The binder covers a compact patch on a C40 family peptidase from Enterobacteriaceae, where short strands and their adjoining loops meet a helix. The patch mixes small polar and positively charged side chains with the rings of a proline and a tyrosine.

The target sequence is: MNASYATVVHHSTFFNIRKMAPVRQDTGTVRETLLAHYRDWQGTPYLWGGSGHHGIDCSALMQHLVQEIAHYSLPRTTTGQITRGQRVSVSRLKPGDLIFFRTGVHQKHVGMYVGKGQFVHASSSKGVTLSRLNNPYWQSRWLDARRLDAFSAHVESLAS

The starting design, a minibinder of 64 residues, is: MTEEEVRADPDYLAYLAYIKAHPSETAPYDGLEALGLGKYAPDPDDMDKMTPVQIMAEVKRRKQ

Folding the sequences together gives this model.
Amino acid sequence: MNASYATVVHHSTFFNIRKMAPVRQDTGTVRETLLAHYRDWQGTPYLWGGSGHHGIDCSALMQHLVQEIAHYSLPRTTTGQITRGQRVSVSRLKPGDLIFFRTGVHQKHVGMYVGKGQFVHASSSKGVTLSRLNNPYWQSRWLDARRLDAFSAHVESLAS
Amino acid sequence: MTEEEVRADPDYLAYLAYIKAHPSETAPYDGLEALGLGKYAPDPDDMDKMTPVQIMAEVKRRKQ
Repeated sequence: MNASYATVVHHSTFFNIRKMAPVRQDTGTVRETLLAHYRDWQGTPYLWGGSGHHGIDCSALMQHLVQEIAHYSLPRTTTGQITRGQRVSVSRLKPGDLIFFRTGVHQKHVGMYVGKGQFVHASSSKGVTLSRLNNPYWQSRWLDARRLDAFSAHVESLAS
Repeated sequence: MTEEEVRADPDYLAYLAYIKAHPSETAPYDGLEALGLGKYAPDPDDMDKMTPVQIMAEVKRRKQ
């Protein structure tokens, strides 16, 4: 099992999240702040192009969360959002980081990491939900992660 | 569709053949995409608790 993480990095961008057990227990209050806002959206159906409680897509959910929590403005599209902030390696994820997946040939998907290997997103199959980053489906589709410094600092100040 | 009906369904047979031909942890997900059924897929966190016949039964339910 362990030999698999000493990788020949393949173009498919596979990684072993087990090798990344970096941030645990130190994220509780930031996590709880993020989850409190997530609960207002939980269960909202997925709707491509949607931006309200009757239907919402993945990037619109990120716009709402960062606006509601920190009054920070994000681009409407996932393609725009992936260009914002500082790039973060998967081993340095902390609650509030945006995470991006490639879910199709020209399709990107975005969520917000909330600690404990979980992220919030508008799932096309479940609506607004929590999902596990250690699921092979998400691991194999990993694209990038971004830290919005102003958002991250604001969330941490609210949690303190 | 019942699981018994699914076992005879051409989509299920192709799905099972895909999984057998592509022995990877992602084959259950990739197989639905390869068959053009990805938009009917259950959530990945639910799929990892389901058998292939259960997955296809749910896909057929969602397609209707």

All structures and binding outcomes here are predictions from a modelled interface, not measurements. At the start, binder residues E25, T26, Y29 and D30 lie along the target helix, while the stretch from D43 to D48 also reaches the strands and loops. Each round mutates the best design so far, called the parent.

Round 1 introduces D48L in the binder's fourth helix, where the aspartate forms a salt bridge with target R132. The variant is predicted to bind more tightly and becomes the parent. L48 rests against target N135, which suggests that nonpolar contact is worth more here than the charge pair it replaces.

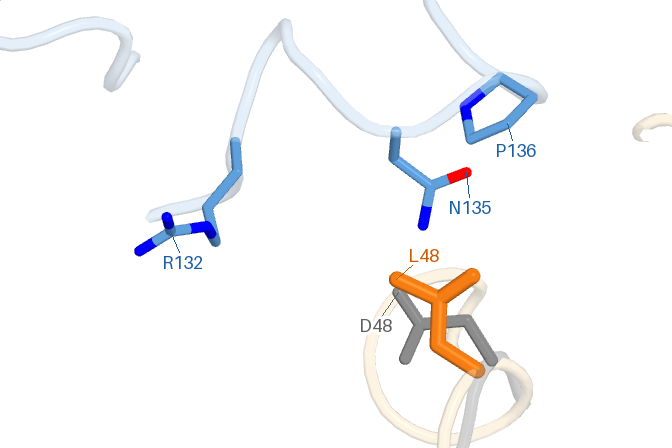
D48L beside target R132, N135 and P136, with the old side chain in gray, the new one in orange and target residues in blue. In every panel, a dashed line is a polar contact in that particular model; the text follows the consensus of the predictions, so the two can differ.

In round 2, Y29F removes the hydroxyl from a third-helix tyrosine that hydrogen-bonds to target N135 and lies against target Y137. The result is a better predicted binder, and F29 is carried forward. The hydrogen bond goes but the ring contact remains, so the hydroxyl may not have repaid the cost of shedding its water.

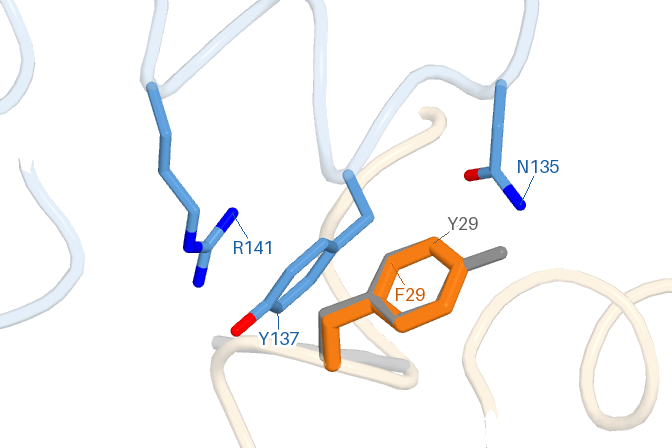
Y29F with target N135, Y137 and R141.

Round 3 makes D43Y at a binder loop residue that, in this parent, leans on target K126. Predicted binding is far weaker, and the parent stands. The variant cannot be placed reliably on the target. A small acidic residue probably suits the space beside the lysine better than a bulky, neutral ring.

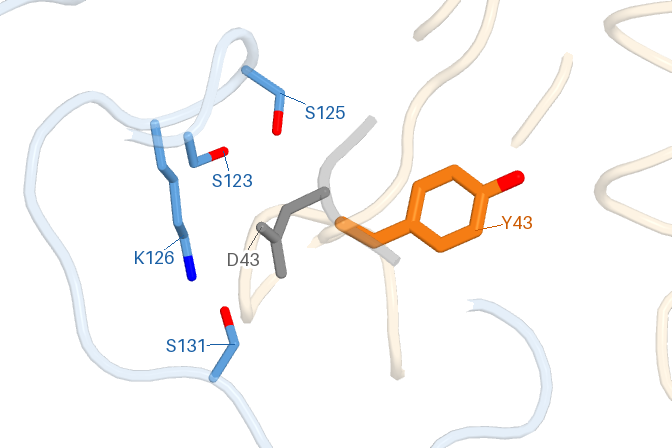
D43Y laid onto the parent's pose, near target S123, S125, K126 and S131.

In the same loop, round 4 tests A41Y, replacing an alanine that only grazes target S125. The mutation is predicted to weaken binding and is dropped. Yet the tyrosine hydrogen-bonds to target S124 and Y137 and presses against S125 and Y137. These added contacts do not explain the loss, although fitting in the ring may strain the loop.

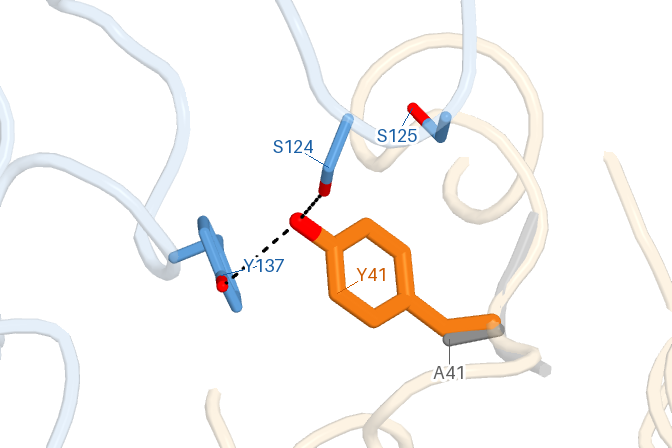
A41Y with target S124, S125 and Y137.

Round 5 shortens a side chain in the binder's fifth helix with V53A, at a position with no lasting target contact. Predicted binding is essentially unchanged, and the parent keeps its valine. The alanine also stays clear of the target, as fits a position outside the interface.

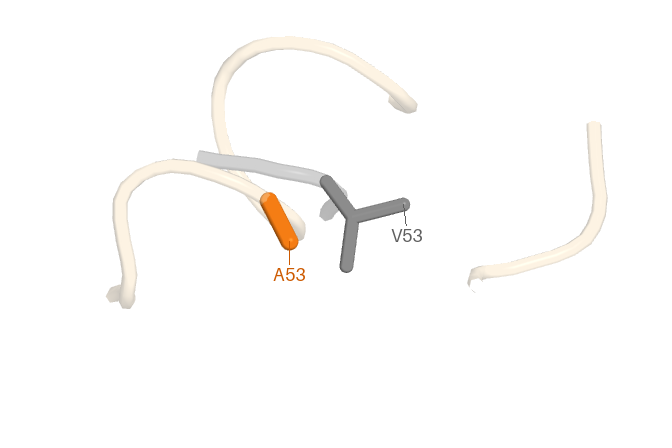
V53A, with no target residue near enough to be drawn.

Round 6 brings P44N to the fourth helix, where the proline sits against target Y137 and hydrogen-bonds through its backbone to target N135. This variant is a much poorer predicted binder and is set aside. No dependable model of its complex emerges. Proline plausibly offers both a nonpolar face for the tyrosine and a rigid backbone that positions the hydrogen bond.

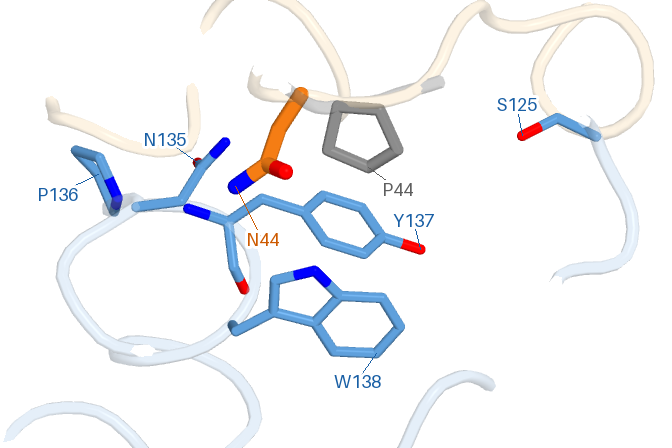
P44N superimposed on the parent's pose, with target S125, N135, P136, Y137 and W138.

L13Q, in round 7, alters a second-helix leucine that does not steadily touch the target. The variant is predicted to bind about as well as the parent, which is retained. Glutamine gains no stable contact either, so this position appears to tolerate a polar residue.

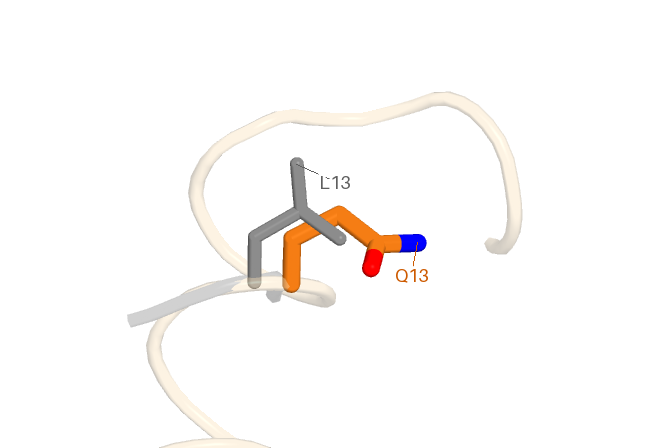
L13Q, with no target residue within drawing distance.

Round 8 applies L48P to the leucine resting on target N135. The variant is predicted to bind far more weakly, so leucine stays. Proline scarcely reaches N135, and binder D45 shifts to target S131, losing its contact with N135 and its packing and backbone hydrogen bond at R132. Proline probably distorts the fourth helix, spreading the effect beyond its own position.

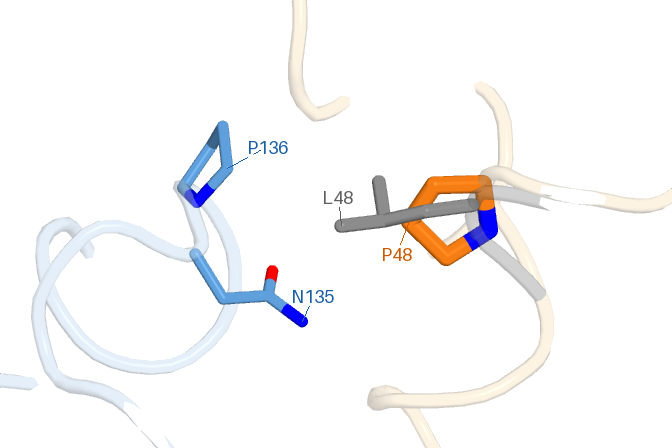
L48P beside target N135 and P136.

In round 9, D45E lengthens an aspartate that lies against target R132 and hydrogen-bonds to both the R132 backbone and target N135. It gives a poorer predicted binder and is not kept. Glutamate preserves the hydrogen bonds but loses the close packing on R132. Since the charge is unchanged, side-chain length is the likely cause.

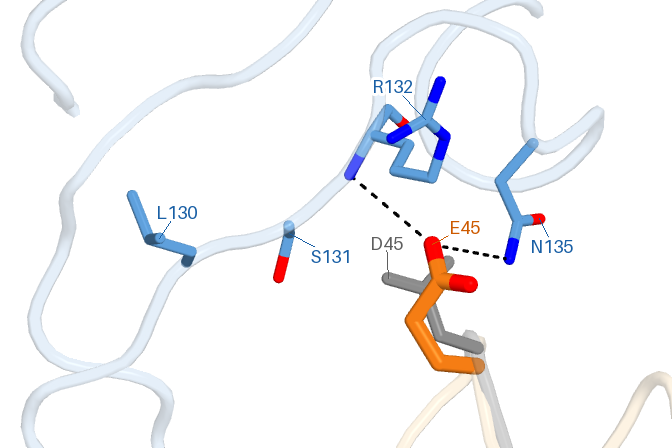
D45E with target L130, S131, R132 and N135.

Round 10 exchanges the leucine next to target N135 for a small polar residue, L48S. The mutation is predicted to weaken binding greatly, and the parent is unchanged. The variant's position on the target is uncertain. Taken with aspartate and proline, serine suggests that this site favors a sizeable nonpolar side chain compatible with a helix.

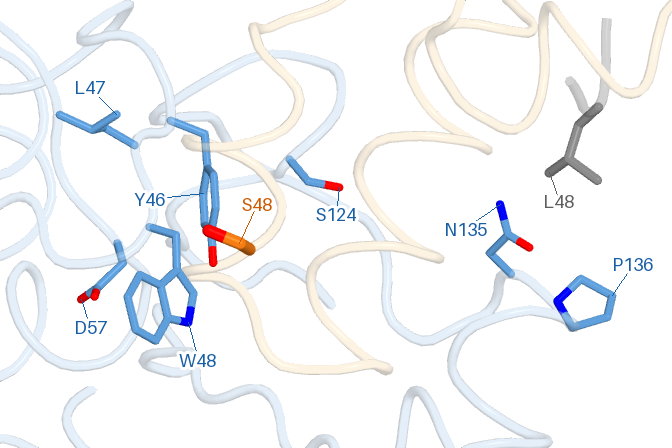
L48S laid onto the parent's pose, with target residues including S124, N135 and P136.

Round 11 reverses a charge in the third helix with E33R, where the glutamate has no persistent target contact. Predicted binding falls sharply, and E33 remains. The arginine reaches the backbone of target T103 with a hydrogen bond but also comes close to target R141. Repulsion between the positive charges likely outweighs the new bond.

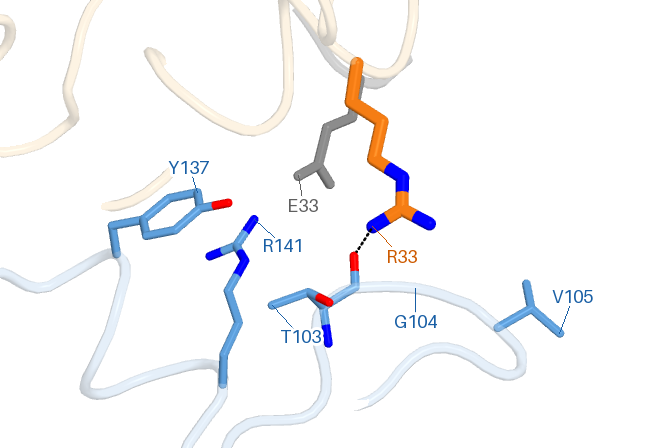
E33R with target T103, G104, V105, Y137 and R141.

In round 12, P42Q replaces a binder loop proline that just brushes target S125. The variant is a far poorer predicted binder and is discarded. Glutamine touches S125 just as lightly, and binder L48 gains contact with target P136, so the contacts do not account for the result. The proline may serve to hold the loop in shape.

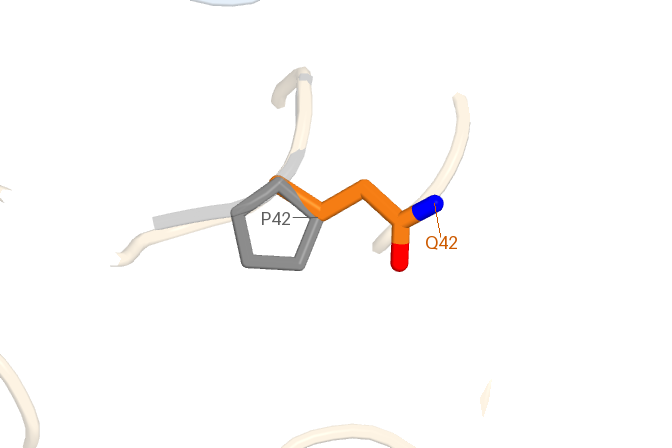
P42Q, with no target residue close enough to be shown.

Round 13 places tryptophan where the aspartate meets target K126, giving D43W. This design is predicted to bind much more weakly, and the aspartate is retained. As with tyrosine, no trustworthy bound arrangement results. Both mutations add bulk and remove a negative charge, and either change could be responsible.

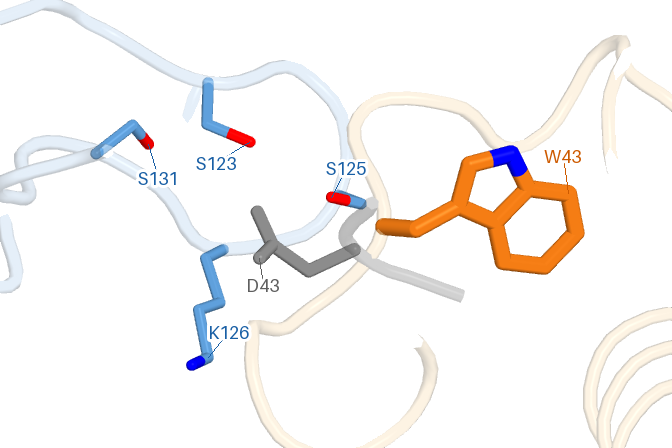
D43W superimposed on the parent's pose, with target S123, S125, K126 and S131.

Round 14 tests A41Q at the alanine that skims target S125. The mutation is predicted to strengthen binding and joins L48 and F29 in the parent. Glutamine makes only glancing contact with target S125 and Y137, too little to explain the gain. A flexible polar side chain may settle at this edge more easily than a rigid tyrosine.

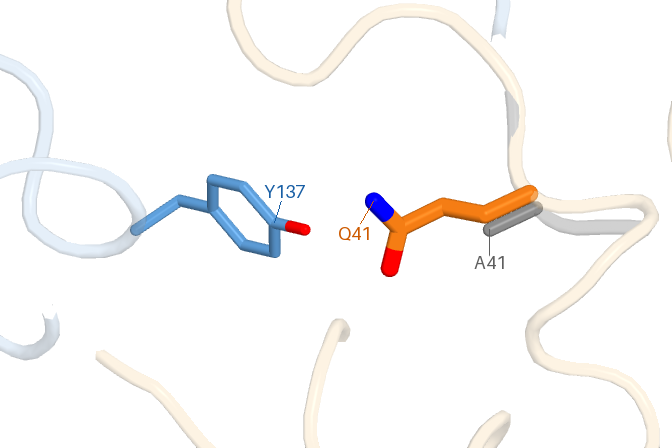
A41Q beside target Y137.

In round 15, P44I replaces the proline that contacts target Y137 and bonds through its backbone to target N135. A much poorer predicted binder results, so proline stays. The complex cannot be modelled with confidence. Because nonpolar isoleucine fares badly, as polar asparagine does, the proline's shape and rigidity seem to matter more than hydrophobicity alone.

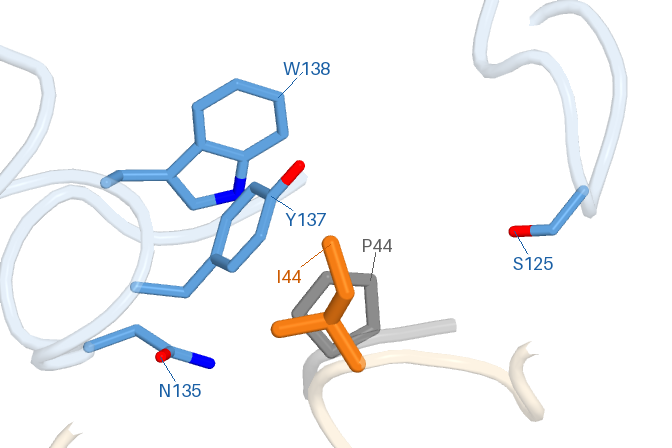
P44I with target S125, N135, Y137 and W138.

Round 16 makes R62H in the fifth helix, where the parent's arginine hydrogen-bonds to the backbone of target S125. The variant is predicted to bind more weakly and is not carried forward. Histidine keeps no steady hold on the target, probably because it is too short to span the gap.

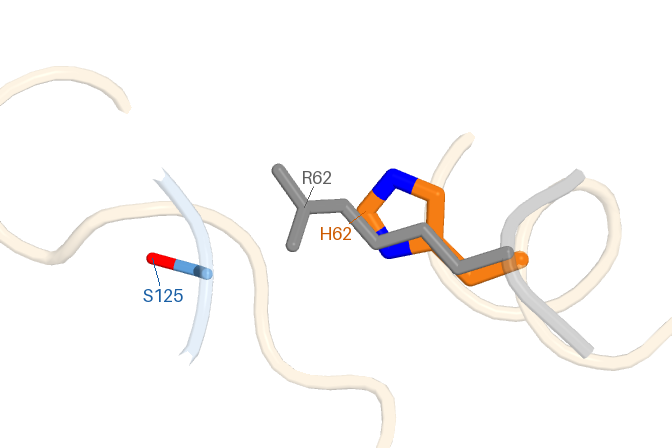
R62H with target S125.

Round 17 introduces D45Y at the aspartate that fits against target R132 and hydrogen-bonds to its backbone and to target N135. Binding is predicted to be far weaker, and the parent holds. The variant has no well-defined placement on the target. Together with the glutamate result, this points to a snug polar site with little room for a larger residue.

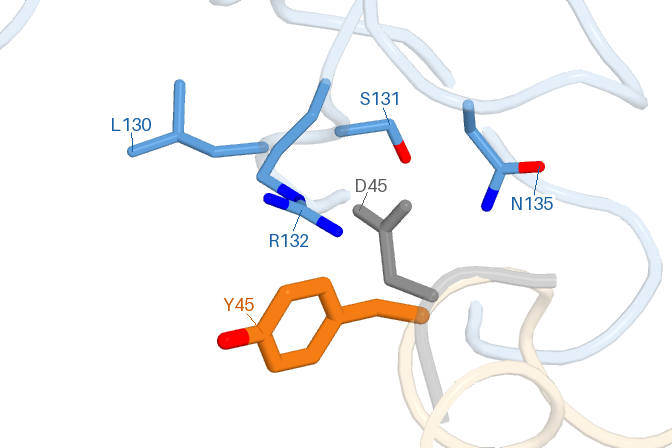
D45Y laid onto the parent's pose, with target L130, S131, R132 and N135.

The best design of the series carries Y29F, A41Q and D48L. It is a far better predicted binder than the start, and its interface is modelled with confidence.

Its sequence is: MTEEEVRADPDYLAYLAYIKAHPSETAPFDGLEALGLGKYQPDPDDMLKMTPVQIMAEVKRRKQ

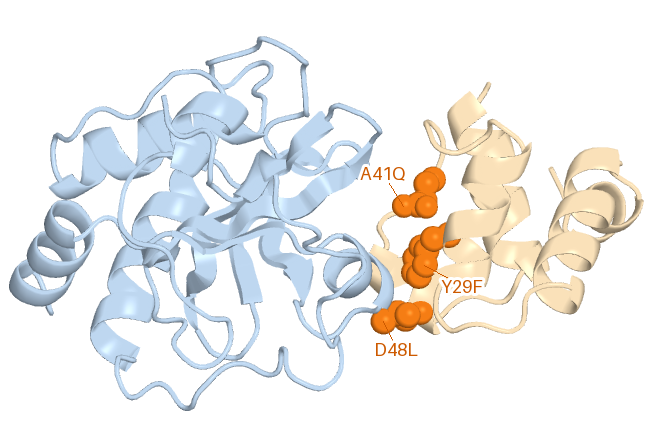
The whole final complex, with the target in pale blue, the binder in pale orange and the side chains that differ from the start as orange spheres.

Against this target, the predictions favor a binder that meets target N135, P136 and Y137 with well-fitted, largely nonpolar surfaces. Binder F29 and P44 lay their rings against Y137, L48 supplies a helix-compatible hydrophobic side chain beside N135, and E25 and T26, which are not varied here, cover P136. Toward the positively charged strands, short acidic residues are preferred: binder D45 fits against target R132 and N135, while binder D43 sits by target K126, with which the untested binder D46 forms a salt bridge. The predictions also favor glutamine at binder position 41, proline at 42, and an arginine at 62 long enough to reach the target's S125 backbone.

They disfavor aromatic bulk at binder positions 41, 43 and 45, even a longer acid at 45, loss of the proline at 42 or 44, proline or serine at 48, and a positive charge at 33 near target R141. On this surface, fit, backbone shape and compatible charge appear to be better guides to predicted binding than added hydrogen bonds.